# An antibody Fv against the hydrogenase assembly protein HypC

The surface that this antibody Fv covered on the bacterial hydrogenase assembly protein HypC was built from β-strands and their adjoining loops. It mixed exposed hydrophobic side chains with arginines, a histidine and accessible backbone groups.

Target sequence: MCVAIPSCIVVKEDLMAIVEVYGAQRRVSLLLLPEEVVVGDYVLVHAGFAIQKVDPAVGRESLDLFDQVLASMARTDHA

Starting design: VH: QVQLVQSGAEVKKPGSSVKVSCKASGYNFSSSDISWVRQAPGQGLEWMGQILPLYDTANYAQKFQGRVTITADKSTSTAYMELSSLRSEDTAVYYCARQDDDTDDPMALDYWGQGTTVTVSS VL: QSVLTQPPSASGTPGQRVTISCSGSSSNIGYGSVNWYQQLPGTAPKLLIYDDNKRHRGVPDRFSGSKSGTSASLAISGLQSEDEADYYCAAFDFKLQVGVFGGGIKLTVL

Co-folded model of the target and the binder:
């Protein structure tokens, strides 16, 4: 199962956006997003497209859970 | 192993429609998107559109908007491309290709079907 | 009239290094990533390079990719006869919101 990671919009121009998560920036398309977004909004990204705007509180909770998963995967890789 | 197997060659008359299937195996079908790319005889590659099976959402090249329909059936792990109002210029090999699930680039297409020849002639 | 521009052909001799070019714009190569495909006659394209310069699994390290501004290059060192093929650059165009390919370069190995 592919886990969608909430990402913060840091640059937006028309349907072109740069999002950021964990200090990494990605270029995404806003074409498939059903609602308008602004810089500072959180979105779920799939395969280069923003697909859903998320509530900031929900986005933060999702990132907290993903942090726990990444920590677990790192320990598994070194076991 | 990832595999995309397409339906067989078709001969069509102008004005008709064609629907090409692309059966995926060896991965979670919903986790990767499928693009459709065609190539007319002696010509280059032309991107037609894509389907995002997880979200049942398609994106089409402007040239094909209104004539192409790309769909996916998650229960059979099969993508479809239907092109209507066929013209002789639509004679081409039609490929399905999946996006590498480790990338955010829709054009990073790591596995391709064998191609389906569609011939449009009177 | 491809959105991405490639010369129609290139040639080299065995052992030589050749560079294949691709020119785009700020909305495609200049904004996102460029990918490279090899197509042997009668076969489906094969992904060689993705994310500008990363080799797909199984691709020999004599293939390398690079990008500068809105232009990209595929370099093939130690040219071999089996490298004779058509080569395409590809990118997503974030203004047009579609995938785009270059017109393709026929590489001949003499």

Residues are numbered sequentially along each chain, without an antibody numbering scheme. Those marked heavy or light belong to the binder. All structures and binding effects described here were computed, and none was measured.

In the starting model, target F49 lay against heavy Q50, heavy P106 and light F92. The heavy chain also reached target R26, L31, L32, H46, G48 and I51, while the light chain covered target L15 to A17, R27 to S29, and L31. Each mutant was made from the running best and compared with it.

## 1. Heavy P106D

Heavy P106D was predicted to weaken binding and was set aside. The proline, in CDR-H3, had rested against target F49, whereas the mutant could not be placed reliably on the target. A carboxylate is probably a poor substitute for a nonpolar ring beside phenylalanine, and the loop may also have lost rigidity.

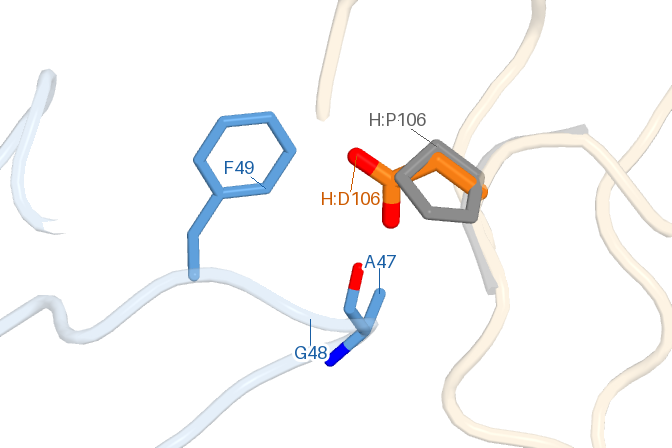
Heavy P106D laid onto the earlier pose, with the old side chain gray, the new one orange, and target A47, G48 and F49 blue. These views use one predicted model apiece and draw its polar contacts as dashes; a bond that most other predictions lack is treated as absent in the text.

## 2. Heavy Y55L

Heavy Y55L gave a poorer predicted binder than the starting design. This CDR-H2 tyrosine had packed against target H46 and I51; with leucine, the binding geometry was uncertain. Leucine preserves hydrophobicity but perhaps lacked the reach and flat face needed to cover both residues.

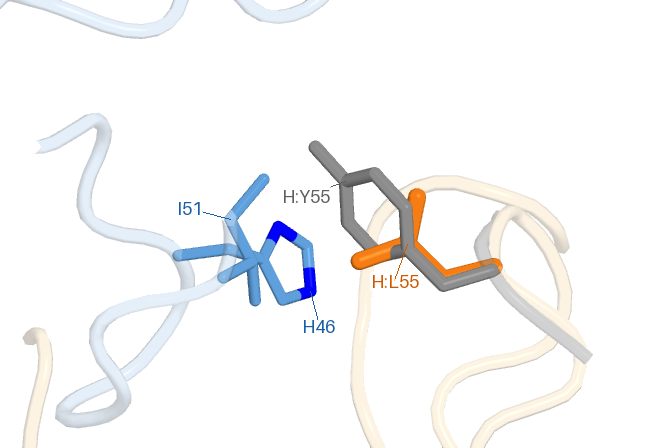
Heavy Y55L superimposed on the earlier pose, beside target H46 and I51.

## 3. Light K95S

Light K95S was predicted to be neutral, so the starting design remained the running best. Lysine and serine alike only grazed target M16 from CDR-L3, suggesting that neither the length nor the charge of the lysine contributed much.

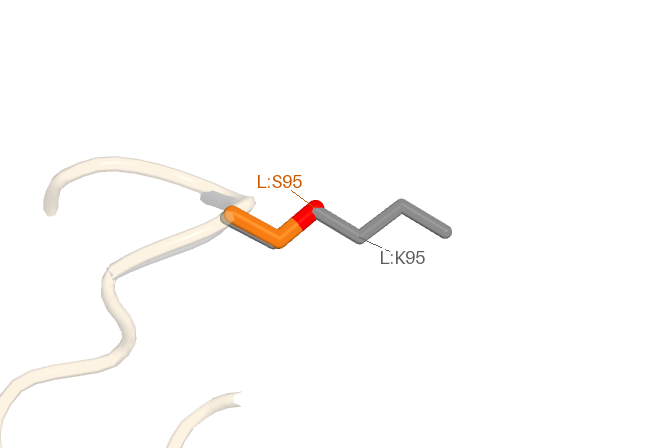
Light K95S, with no target residue near enough to be drawn.

## 4. Heavy A58T

Heavy A58T was predicted to be advantageous, and the mutant became the running best. This CDR-H2 position made only marginal contact with target L32 before and after, so the contacts did not explain the gain. An indirect effect on the neighbouring loop residues is possible.

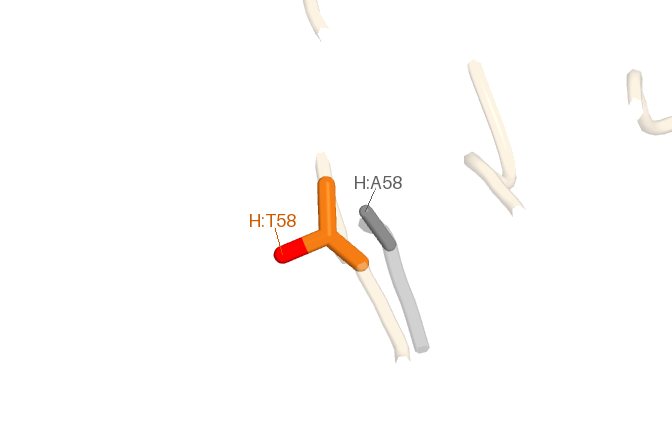
Heavy A58T, with no target residue within drawing range.

## 5. Light Y31K

Light Y31K was predicted to be severely damaging and was discarded. The CDR-L1 tyrosine had lain against target M16 and R27 and hydrogen-bonded to the backbone of target A17, while its own backbone bonded to that arginine. The mutant had no dependable modelled position. Lysine removed the ring and probably brought an unwelcome positive charge near target R27.

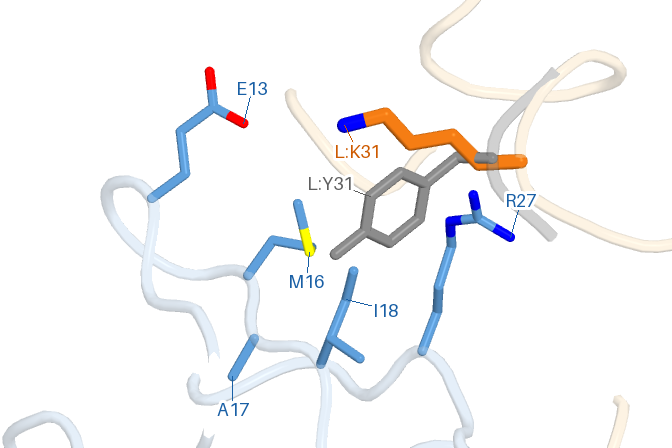
Light Y31K with target E13, M16, A17, I18 and R27.

## 6. Heavy D105W

Heavy D105W produced a far poorer predicted binder. The CDR-H3 aspartate had only brushed target A47, yet no convincing complex emerged with tryptophan. Lost contacts hardly account for this; the large indole may have crowded the interface or altered the shape of the loop.

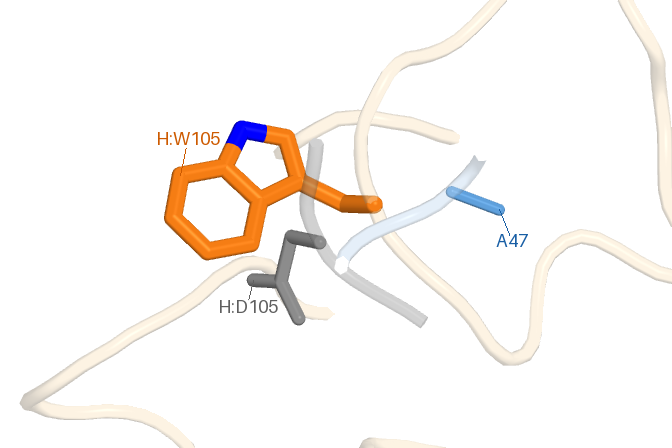
Heavy D105W beside target A47.

## 7. Light F92Y

Light F92Y was predicted to weaken binding greatly. Phenylalanine in CDR-L3 had packed against target F49, and adding a hydroxyl left the placement of the Fv in doubt. A snug nonpolar site might offer that group neither room nor a hydrogen-bond partner.

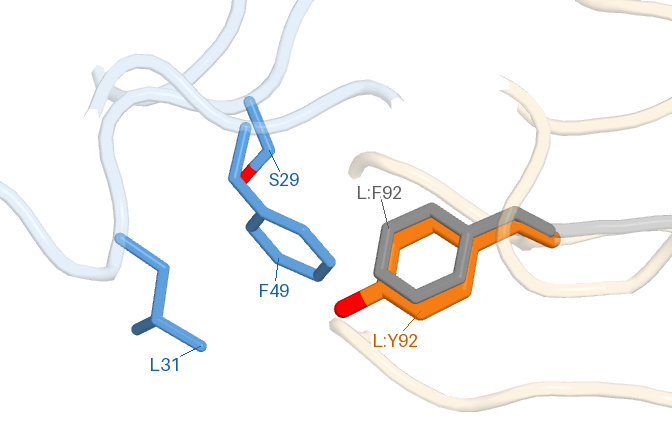
Light F92Y laid onto the earlier pose, with target S29, L31 and F49.

## 8. Light F92I

Light F92I was predicted to be strongly deleterious, and the phenylalanine stayed. Its contact with target F49 gave way to a model too uncertain to interpret. Isoleucine is nonpolar but shorter and branched. Taken with the tyrosine mutant, this suggested that the site depended on the particular shape of a plain phenyl ring.

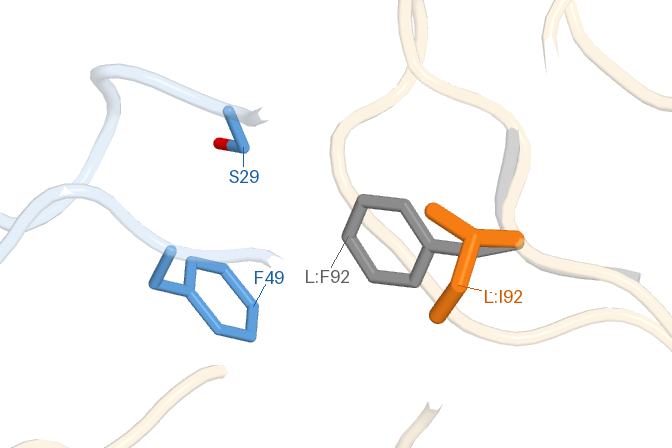
Light F92I superimposed on the earlier pose, with target S29 and F49.

## 9. Heavy Y55K

With heavy Y55K, the Fv was a much poorer predicted binder, and no trustworthy arrangement replaced the tyrosine's packing on target H46 and I51. Like leucine, lysine lacks an aromatic face. Its charge, close to the target's isoleucine, may have imposed a further cost.

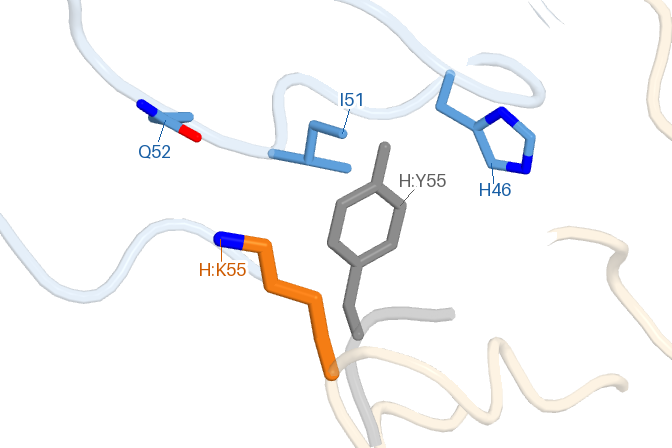
Heavy Y55K with target H46, I51 and Q52.

## 10. Heavy T58E

Heavy T58E was predicted to be tolerated without benefit, so threonine was retained. Both residues scarcely reached target L32. Since glutamate served about equally well, the earlier gain over alanine probably did not depend on anything unique to threonine.

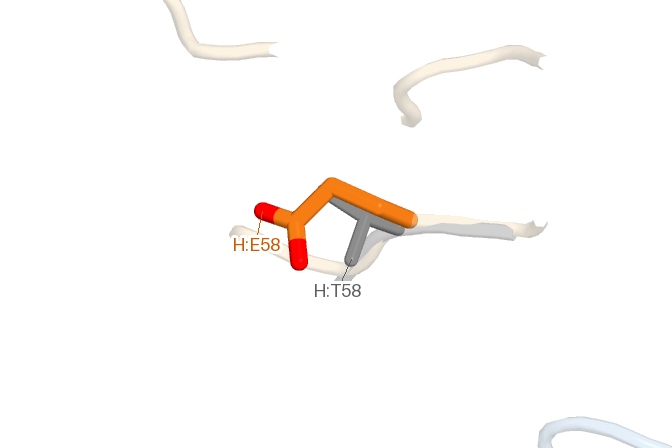
Heavy T58E, with no target residue close enough to appear.

## 11. Heavy N59Q

Heavy N59Q was predicted to be highly damaging. The CDR-H2 asparagine had sat against target L31, but the glutamine mutant could not be positioned with confidence. The amide was preserved, so the likely difficulty was the extra methylene, which may have pushed it beyond a close fit.

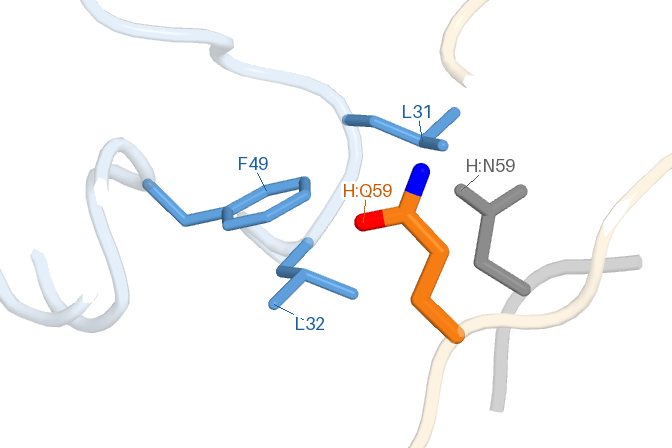
Heavy N59Q with target L31, L32 and F49.

## 12. Heavy Q50I

Heavy Q50I left predicted binding about the same and was not carried forward. Glutamine in CDR-H2 had packed against target F49. Isoleucine made only glancing contact, while heavy L52 gained packing on that ring, so one contact may have compensated for the other.

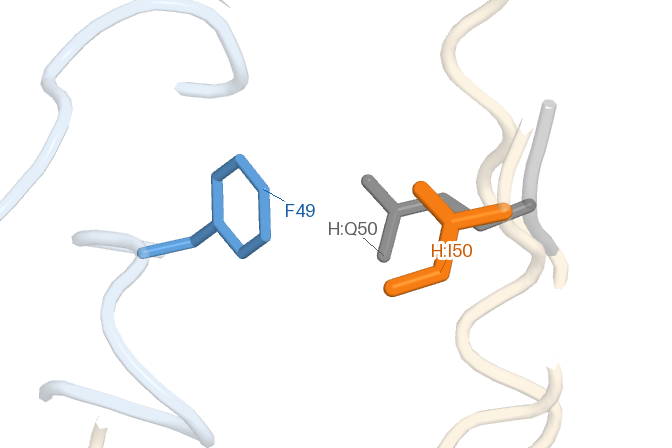
Heavy Q50I beside target F49.

## 13. Light Q97V

Light Q97V was predicted to weaken binding sharply. In the running best, this CDR-L3 glutamine lay against target L15 and L31 and hydrogen-bonded to target S29. The mutant yielded no reliable binding mode. Valine's side chain cannot form that bond and was probably too short to span the leucines.

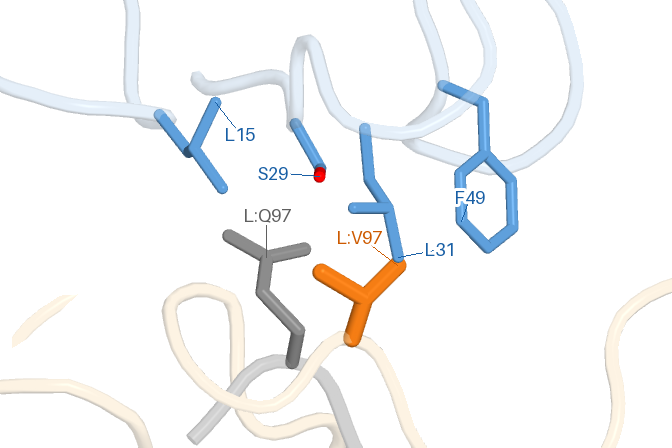
Light Q97V with target L15, S29, L31 and F49.

## 14. Light Y31F

Light Y31F gave a better predicted binder, which became the running best. The hydrogen bond to the backbone of target A17 disappeared, but the ring now packed on target A17 and I18 as well as M16 and R27, and the backbone bond to target R27 survived. Elsewhere, heavy D104 lost its packing against target R26. Broader nonpolar contact apparently outweighed these losses, perhaps because the hydroxyl's bond had barely repaid the cost of leaving water.

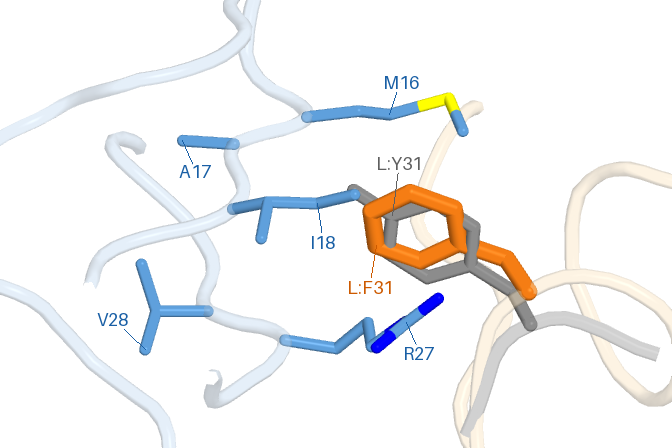
Light Y31F with target M16, A17, I18, R27 and V28.

## 15. Heavy D33A

Heavy D33A was predicted to be beneficial and joined the running best. The CDR-H1 aspartate had hydrogen-bonded to target H46, whereas alanine merely skimmed target A47. Heavy L52 gained packing on target A47 and F49, and heavy D104 exchanged its backbone hydrogen bond with target G48 for a packing contact. Removing the carboxylate may have eased a desolvation cost and let this target loop settle closer.

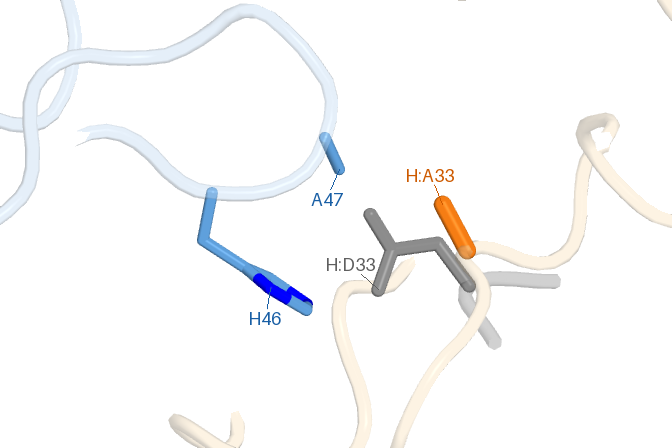
Heavy D33A with target H46 and A47.

## 16. Heavy S31I

Heavy S31I was predicted to be neutral, and serine was kept. The CDR-H1 serine had made little contact with target H46. In the mutant, the backbone at this position hydrogen-bonded to that histidine, but heavy L52 no longer packed against it. The gain and loss may have cancelled.

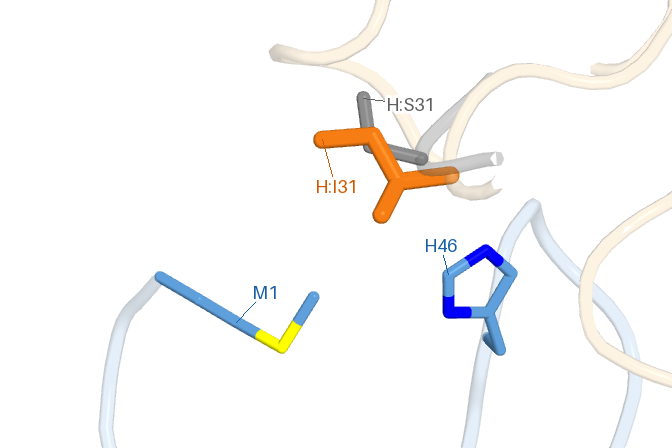
Heavy S31I with target M1 and H46.

## 17. Heavy P106W

Heavy P106W made a far poorer predicted binder and was dropped. Tryptophan still packed on target F49, heavy S31 gained a backbone hydrogen bond to target H46, and heavy T57 gained packing on target L32. However, light F92 lost its packing on target F49, and heavy Q99 lost its hydrogen bond to the backbone of target A47. The indole seemingly displaced more valuable neighbours. Together with the aspartate mutant, this pointed to a need for a compact nonpolar residue.

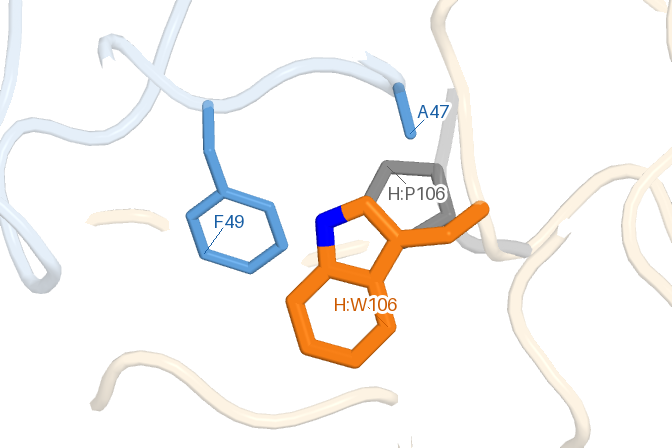
Heavy P106W with target A47 and F49.

## The resulting design

The overall best combined heavy D33A/A58T with light Y31F. It was a far better predicted binder than the starting design, and its interface was modelled with moderate confidence.

Final design: VH: QVQLVQSGAEVKKPGSSVKVSCKASGYNFSSSAISWVRQAPGQGLEWMGQILPLYDTTNYAQKFQGRVTITADKSTSTAYMELSSLRSEDTAVYYCARQDDDTDDPMALDYWGQGTTVTVSS VL: QSVLTQPPSASGTPGQRVTISCSGSSSNIGFGSVNWYQQLPGTAPKLLIYDDNKRHRGVPDRFSGSKSGTSASLAISGLQSEDEADYYCAAFDFKLQVGVFGGGIKLTVL

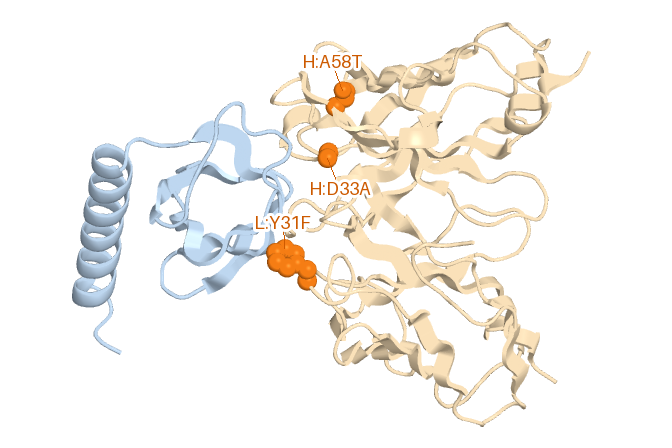
The whole final complex, with the target pale blue, the binder pale orange and the side chains that differ from the start as orange spheres.

## What HypC wants from a binder

The predictions favoured a closely fitted enclosure for target F49, with phenylalanine at light 92 and proline at heavy 106, supported by heavy Q50 and L52. They also favoured aromatic cover elsewhere: tyrosine at heavy 55 over target H46 and I51, and phenylalanine at light 31 over target M16 to I18 and R27.

Amides were preferred at heavy 59, where asparagine met target L31, and at light 97, where glutamine combined packing with a hydrogen bond to target S29. At heavy 33, a small uncharged alanine was preferred to a hydrogen-bonding aspartate. The final model also placed light F94 across target M16 and R27 to S29, heavy Q99 against target A47, and heavy D104 in a salt bridge with target R26, although no mutant tested these positions.

There was some latitude at light 95 and at heavy 31, 50 and 58, though at heavy 58 threonine was favoured over alanine. The predictions argued against replacing interface rings with charged or aliphatic side chains, putting tryptophan at heavy 105 or 106, and even slightly enlarging light F92 or heavy N59. Overall, they favoured close, well-shaped packing, sometimes at the price of a hydrogen bond.